# Designing a nanobody against a trigger factor C-terminal domain-containing protein

The target is a trigger factor C-terminal domain-containing protein from Candidatus Roizmanbacteria.

Target sequence: MTDQNLAANNIADEKLLEEFVDRLIKEKNSPYVKDENRNEVKKMLLDDVADAINRKLVAQLTDKQVDELNVLLEKKVADEELNGFFKKNINNLDQIIAQALTDFRAGYLTVSYQPKKDDSDLPPPAPVNK

Starting nanobody, numbered sequentially along the chain: QVQLVESGGGLVQPGGSLRLSCAASGFTIGKYEFYWVRQAPGKGPEWLSHMGVLGTRIKYTDSVKGRFTISRDNAKNTLYLQMNSLKPDDTAVYYCVAGGAANLGLKYWGQGTQVTVSS

In silico complex, binder last:
Amino acid sequence: MTDQNLAANNIADEKLLEEFVDRLIKEKNSPYVKDENRNEVKKMLLDDVADAINRKLVAQLTDKQVDELNVLLEKKVADEELNGFFKKNINNLDQIIAQALTDFRAGYLTVSYQPKKDDSDLPPPAPVNK
Amino acid sequence: QVQLVESGGGLVQPGGSLRLSCAASGFTIGKYEFYWVRQAPGKGPEWLSHMGVLGTRIKYTDSVKGRFTISRDNAKNTLYLQMNSLKPDDTAVYYCVAGGAANLGLKYWGQGTQVTVSS
């Protein structure tokens, strides 16, 4: 788990997120997740969850508040100051985080394994998971 | 109206460098995640780099790690891809992609810019 300015990690309990991800892996029961790669999959999912929470938090901000956030990020302020910024500027912060986790779970559990299309001249869609 | 416009592509010799730009209009780049994607003729798309919405969670695919650097300039509302030590295999159309905004995760694509690495 990275310790750099990950507001999701400081706002949401890291142990809670690990339990959330462990439950997702069990619920999905993907044939691609094996004992040998489970820790790597968990690390990837924790990173993706942090990104999903951050997306939801930033989506609550006005453009002016995003400008303020960018100043804090450029100064590389401590995680506590970033958490304080989100708590100050987002009403119902806990509900927003819970919604991000709910949306992440829904997306992760419903990702279908489908045949690839390889005939498009168009740019590909954005990846669901990296 | 949201628009992403790539620029900075061109012809370069192996070992050379290029910096691609992706200028955003109609939205603030600090609200979105960004990707660089390339597609070579006859090949599937390759997702090269990802920048999280805070600009601090950055990932690269192995083929470009150490050679390519994603960055952004919030004041200019522009995303960059610095490409060093270019190889002929880097020849492709390069796209910037914005995603992850709000509930829908809307995805916007630039028109692409051609990079050709040849002697």

All structures and binding effects here are predictions rather than measurements, and they may be mistaken.

## 1. Mutant Y35P

Problem: The binder's Y35, in CDR1, has no lasting contact with the target. What happens if it becomes proline?

Solution: The mutant ranks worse than the starting sequence, which remains the parent. The complex can no longer be modelled reliably. Proline restricts the backbone and lacks an amide hydrogen, so it may disturb the nanobody's fold.

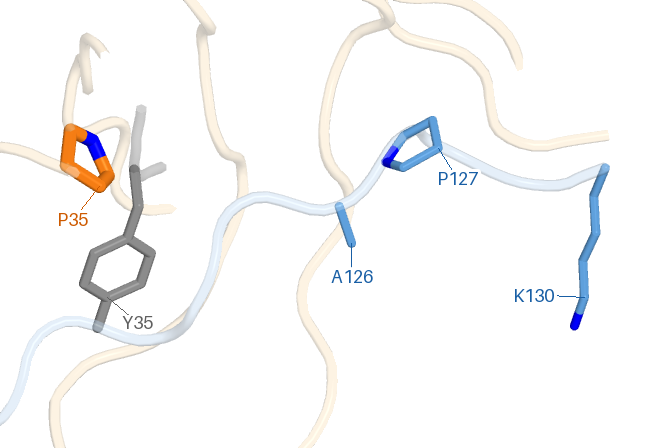
Y35P near target A126, P127 and K130, with the old side chain gray, the new one orange and target residues blue. Here and below, any dashes link polar atoms that lie close in one sampled model; the discussion ignores those that don't recur across predictions.

## 2. Mutant G30S

Problem: The binder's G30, in CDR1, grazes target V58 and V66. How does serine fare there?

Solution: The swap is predicted to weaken binding and is dropped. No dependable binding arrangement emerges. Glycine may allow a loop shape that is harder to reach with a side chain.

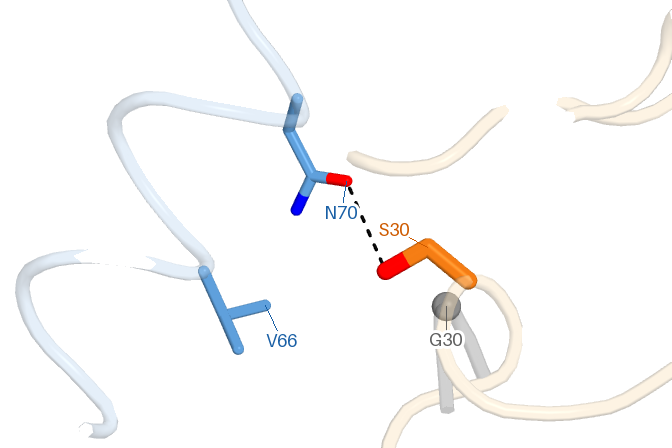
G30S with target V66 and N70.

## 3. Mutant G99A, G105S

Problem: Neither G99 nor G105, in the binder's CDR3, holds a contact with the target. What follows from changing them to alanine and serine?

Solution: The pair is predicted to be advantageous, and this mutant becomes the parent sequence. Neither new residue engages the target, but binder V53 now rests against target R55. Removing glycines may steady the loop, though neither swap can be credited alone.

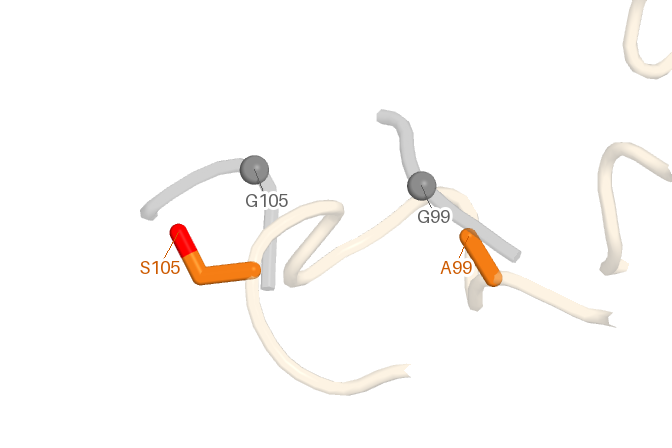
G99A and G105S, with no target residue close enough to draw.

## 4. Mutant L54R

Problem: The binder's L54, in CDR2, lies against target N54 and L73. What does arginine do in its place?

Solution: It scores far below the parent sequence and is discarded. The prediction fails to settle on a convincing complex. Leucine against leucine is a good hydrophobic match, and a long, charged side chain is probably costly to bury there.

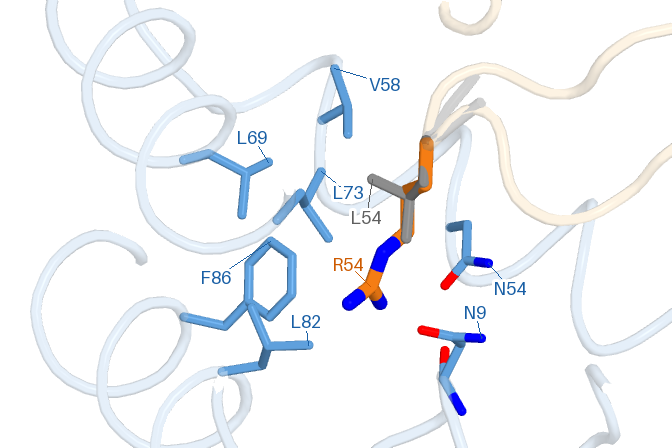
L54R superimposed on the parent's pose, with target residues including N54, V58, L69 and L73.

## 5. Mutant R57E

Problem: The binder's R57, in CDR2, leans on target D47 and A50 and forms salt bridges with D47 and D51. What is the effect of glutamate?

Solution: Binding is predicted to weaken greatly, so arginine stays. E57 still touches target D51, but the salt bridges are gone. The likely cause is a negative charge facing an acidic stretch of helix.

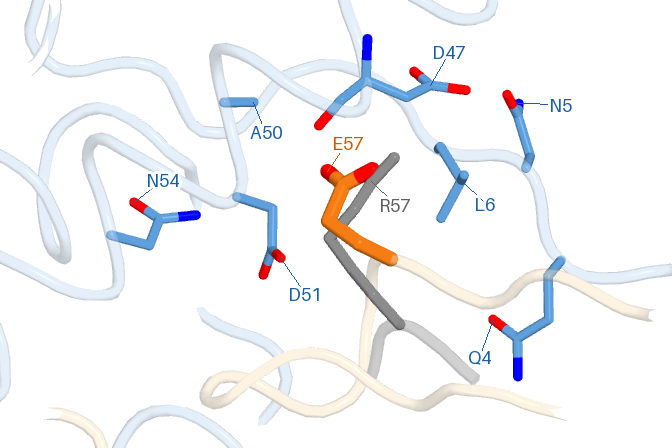
R57E with target residues including D47, A50 and D51.

## 6. Mutant T28K, H50V

Problem: Binder T28, in CDR1, brushes target D63, V66 and D67, while binder H50, in CDR2, brushes D51 and L122. How do lysine at 28 and valine at 50 compare?

Solution: Together they rank worse, and neither is kept. K28 meets target D63 and forms a salt bridge with D67, while V50 makes no lasting contact. Binder K31 loses its salt bridge to target D63, and binder R57 leaves A50. The new charge pair may not offset these losses, but the swaps' effects cannot be separated.

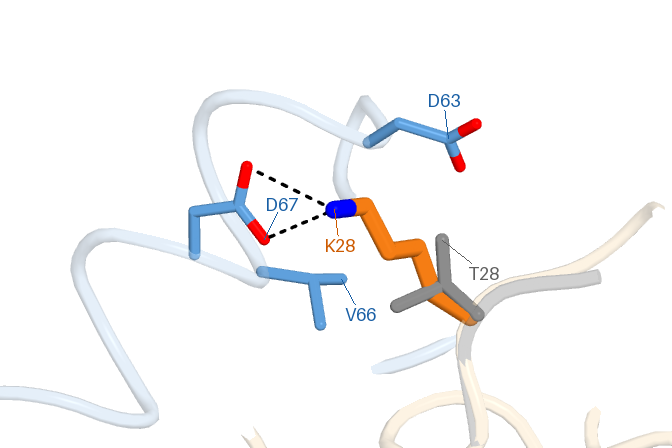
T28K with target D63, V66 and D67.

## 7. Mutant G30Y

Problem: In the parent sequence, binder G30 lightly touches target V58, V66 and N70. What does a tyrosine bring?

Solution: The swap is predicted to be damaging, and glycine remains. Y30 lies against target V66 and N70 and hydrogen-bonds to D67. The binder moves, bringing its L54 against target V58 and L69. These added contacts do not explain the decline. Since serine also fares worse, the loop may depend on glycine's backbone freedom.

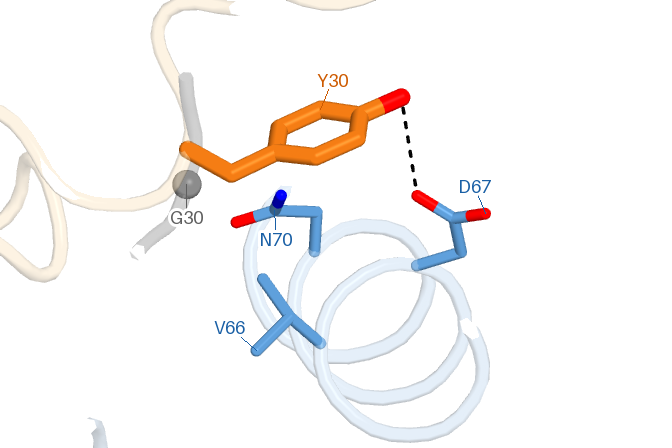
G30Y with target V66, D67 and N70.

## 8. Mutant Y35R

Problem: Binder Y35 now rests on P123 in the target's proline-rich tail. What happens with arginine?

Solution: This mutant scores below the parent sequence and is set aside. R35 holds no target contact, although binder W47 gains one with target D119. Both proline and arginine remove an aromatic ring that may support the local structure and suit the target's proline.

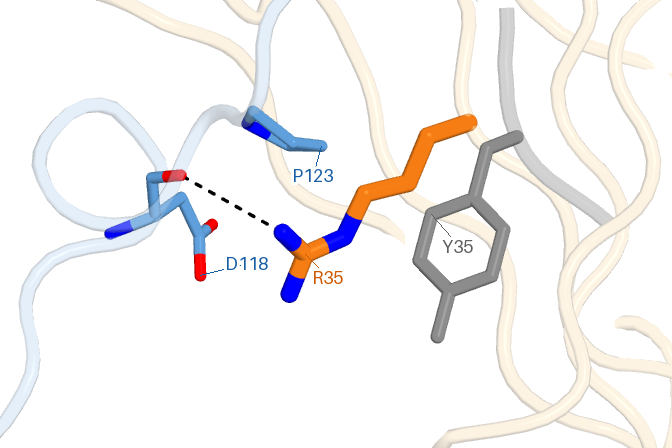
Y35R with target D118 and P123.

## 9. Mutant R57D, K59N

Problem: In the binder's CDR2, R57 touches target A50 and pairs with D47 and D51, while K59 pairs with D48. What comes of aspartate at 57 and asparagine at 59?

Solution: The mutant ranks far worse and is not carried forward. No trustworthy complex is predicted. Two positive charges vanish and a negative one appears beside the target's aspartates. Given R57E, the reversal at 57 could be enough, leaving the role of K59N unknown.

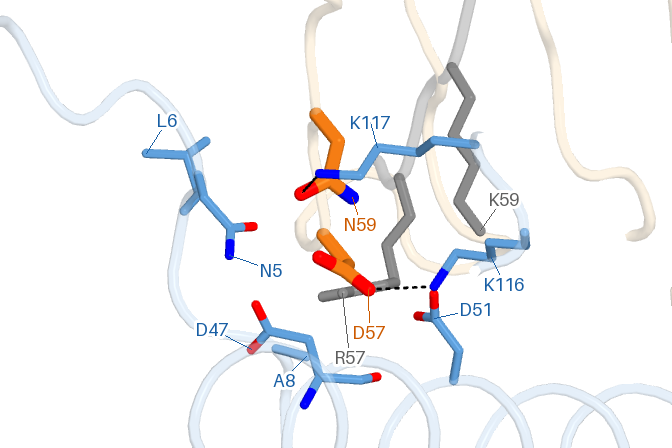
R57D and K59N with target residues including D47 and D51.

## 10. Mutant G100P

Problem: The binder's G100, in CDR3, has no persistent target contact. How does proline perform here?

Solution: It is predicted to strengthen binding and joins G99A and G105S in the parent sequence. P100 also stays clear of the target, so contacts do not explain the gain. Proline may hold CDR3 in a useful shape, lowering the cost of ordering the loop.

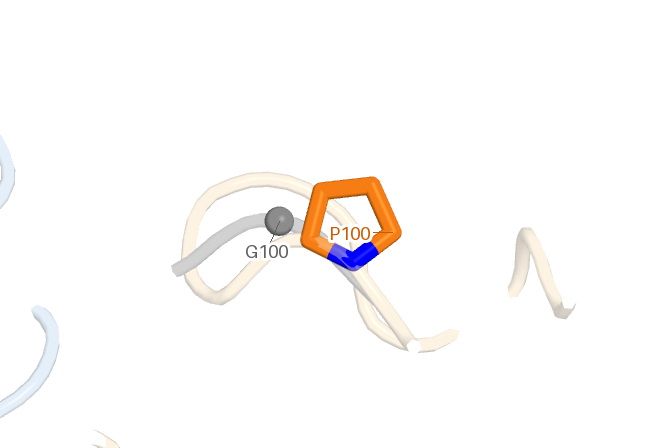
G100P, with no target residue near enough to show.

## 11. Mutant E33N

Problem: Binder E33, in CDR1, lies along target R55 and forms a salt bridge with it. What does asparagine change?

Solution: The swap is predicted to be severely damaging, so E33 stays. N33 only skims target D51 and R55. The binder repositions, with its K31, Y35 and K107 gaining contacts to target V58, L122 and P123 respectively, while its R57 loses A50. These gains apparently cannot replace the charge pairing with R55.

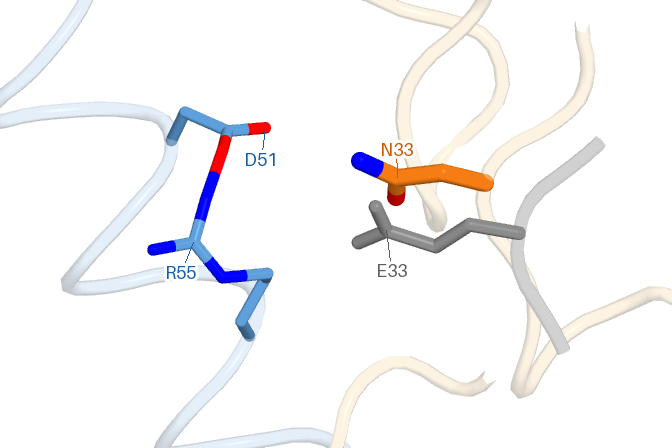
E33N with target D51 and R55.

## 12. Mutant G52N

Problem: Binder G52, in CDR2, just reaches target D51. What is the result of placing asparagine there?

Solution: The mutant scores above the parent sequence and replaces it. N52 hydrogen-bonds to target D51, and the binder settles differently. Its R57 trades the salt bridge with target D47 for one with D48 and leaves A50. Its K31 gains target V58 but loses the D63 salt bridge. An amide donor suits an aspartate and plausibly helps, though the rearrangement may also contribute.

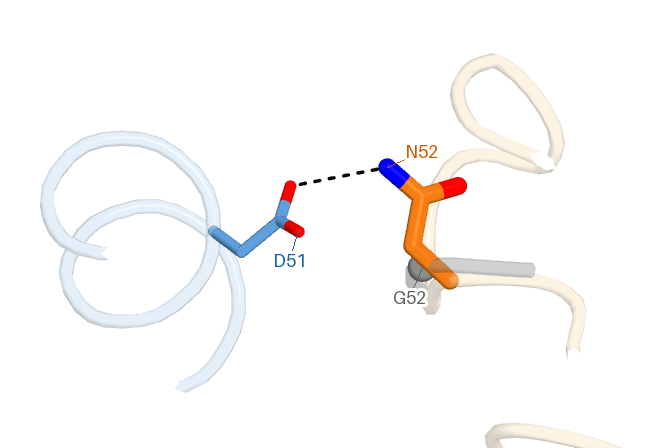
G52N with target D51.

## 13. Mutant K107Q

Problem: Binder K107, in CDR3, sits against target V128. How does glutamine compare?

Solution: The swap is predicted to be tolerated, with no clear gain, and the parent sequence stands. Q107 grazes target A126 and V128, and binder N74 loses its hydrogen bond to target E74. The lysine's charge seems to matter little beside these nonpolar residues.

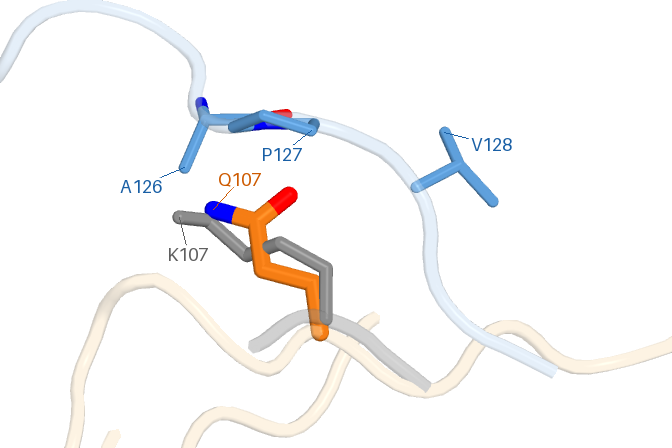
K107Q with target A126, P127 and V128.

## 14. Mutant T28I, K107F

Problem: Binder T28 touches target D63, and binder K107 touches target V128. What do isoleucine at 28 and phenylalanine at 107 do together?

Solution: They rank about level with the parent sequence and are not adopted. I28 contacts target D63 and V66, while F107 skims the tail from P124 to P127. Binder K31 regains its salt bridge with target D63 but leaves V58, and binder N74 loses its hydrogen bond to target N70. Gains and losses may cancel.

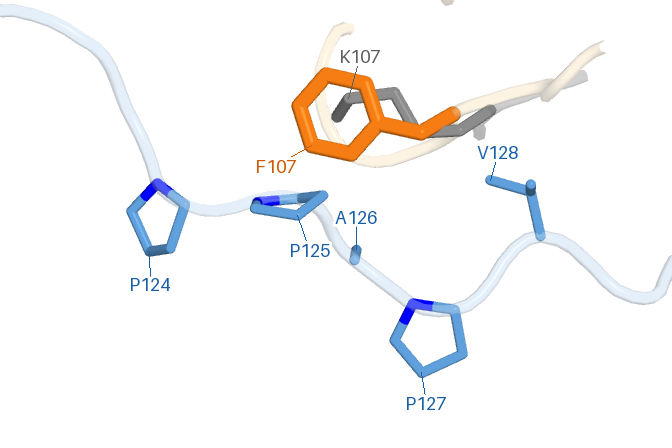
K107F with target P124 through V128.

## 15. Mutant K31N, T56D

Problem: Binder K31, in CDR1, lies across target V58 and V66 and hydrogen-bonds to the L61 backbone. Binder T56, in CDR2, brushes target L73. What follows from asparagine at 31 and aspartate at 56?

Solution: Predicted binding weakens sharply, and both swaps are dropped. Neither new residue keeps a target contact, and the binder is displaced. Its L54 leaves target L73, its R57 loses the D48 salt bridge, and its N74 loses the N70 hydrogen bond. Asparagine may lack lysine's reach, and aspartate may suit this acidic target poorly. Either could be responsible.

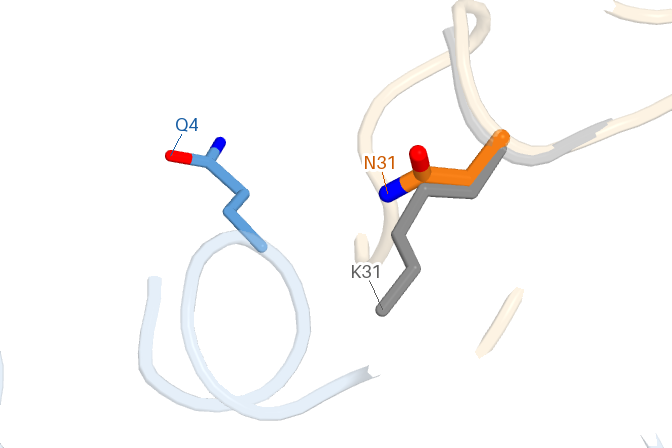
K31N with target Q4, the parent binder superimposed on the mutant's pose.

## 16. Mutant L104E

Problem: Binder L104, in CDR3, rests against target R55. What happens when it becomes glutamate?

Solution: Predicted binding is essentially unchanged, so leucine is retained. E104 keeps the contact and adds a salt bridge to R55, while binder P45 gains a contact with target P125. With binder E33 already pairing with R55, another acid may only repay the cost of shedding its water.

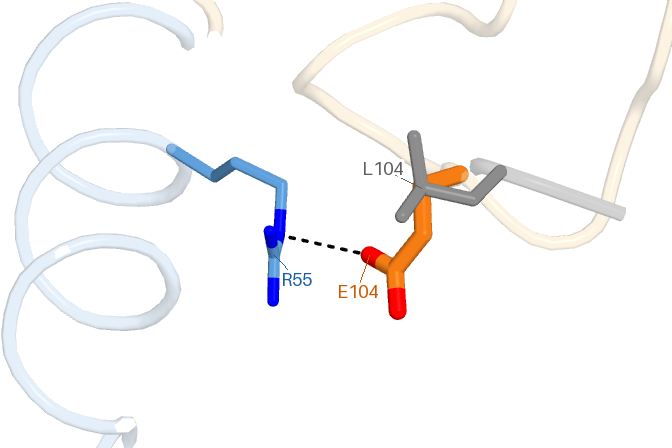
L104E with target R55.

## 17. Mutant S105R

Problem: Binder S105, in CDR3, makes glancing contact with target V128. What difference does arginine make?

Solution: The mutant scores about the same as the parent sequence, which stays in place. The binder's placement changes, but R105 finds no lasting partner. This side chain probably contributes little directly to the interface.

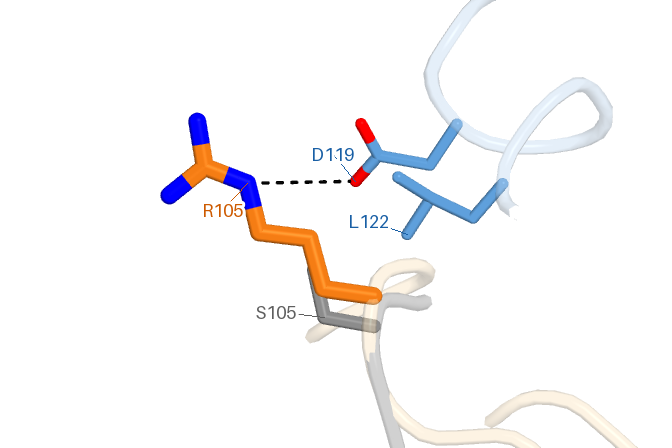
S105R with target D119 and L122.

## 18. Mutant K59R

Problem: Binder K59, in CDR2, now only brushes target D48, D121 and L122. How does arginine fare?

Solution: It ranks on a par with lysine and is not taken up. R59 forms a salt bridge with target D48 and lies against D121, L122 and P123. The extra contacts bring no clear benefit, perhaps because binder R57 already pairs with D48.

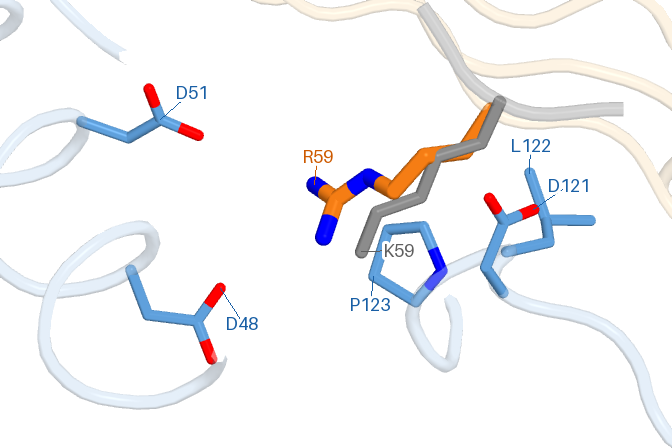
K59R with target D48, D51, D121, L122 and P123.

## What the target wants from a binder

The best design is the parent sequence established by mutant 12, carrying G52N, G99A, G100P and G105S. It ranks far better than the start, and its interface is predicted with confidence.

Final sequence: QVQLVESGGGLVQPGGSLRLSCAASGFTIGKYEFYWVRQAPGKGPEWLSHMNVLGTRIKYTDSVKGRFTISRDNAKNTLYLQMNSLKPDDTAVYYCVAAPAANLSLKYWGQGTQVTVSS

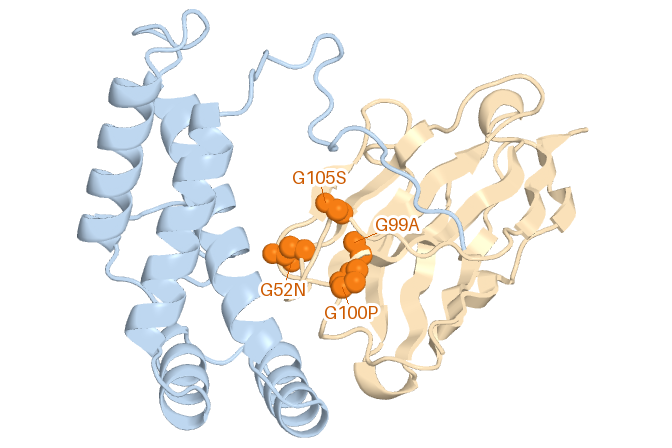
The final complex, with the target pale blue, the binder pale orange and side chains that differ from the start as orange spheres.

The predictions favor matching the charges along the target's helices. Binder position 57 calls for a positive side chain, with arginine reaching target D47, D48 and D51. Position 33 calls for an acid facing target R55, and position 52 benefits from a hydrogen-bond donor for target D51.

Beside these, the models favor hydrophobic binder residues, with V53 against target V58 and L54 against target L73. Binder K31 spans target V58 and V66 and reaches the L61 backbone, although it is never swapped alone. The binder's aromatic Y35, W47 and W109 meet the proline-rich tail. In CDR3, replacing glycines is favored even without direct contacts, possibly through a steadier loop, while positions 104, 105 and 107 tolerate the alternatives tried.

The predictions argue against an acid at binder position 57, arginine at 54, and losing the charge at 33, the glycine at 30 or the tyrosine at 35. Extra contacts or salt bridges do not by themselves ensure stronger predicted binding.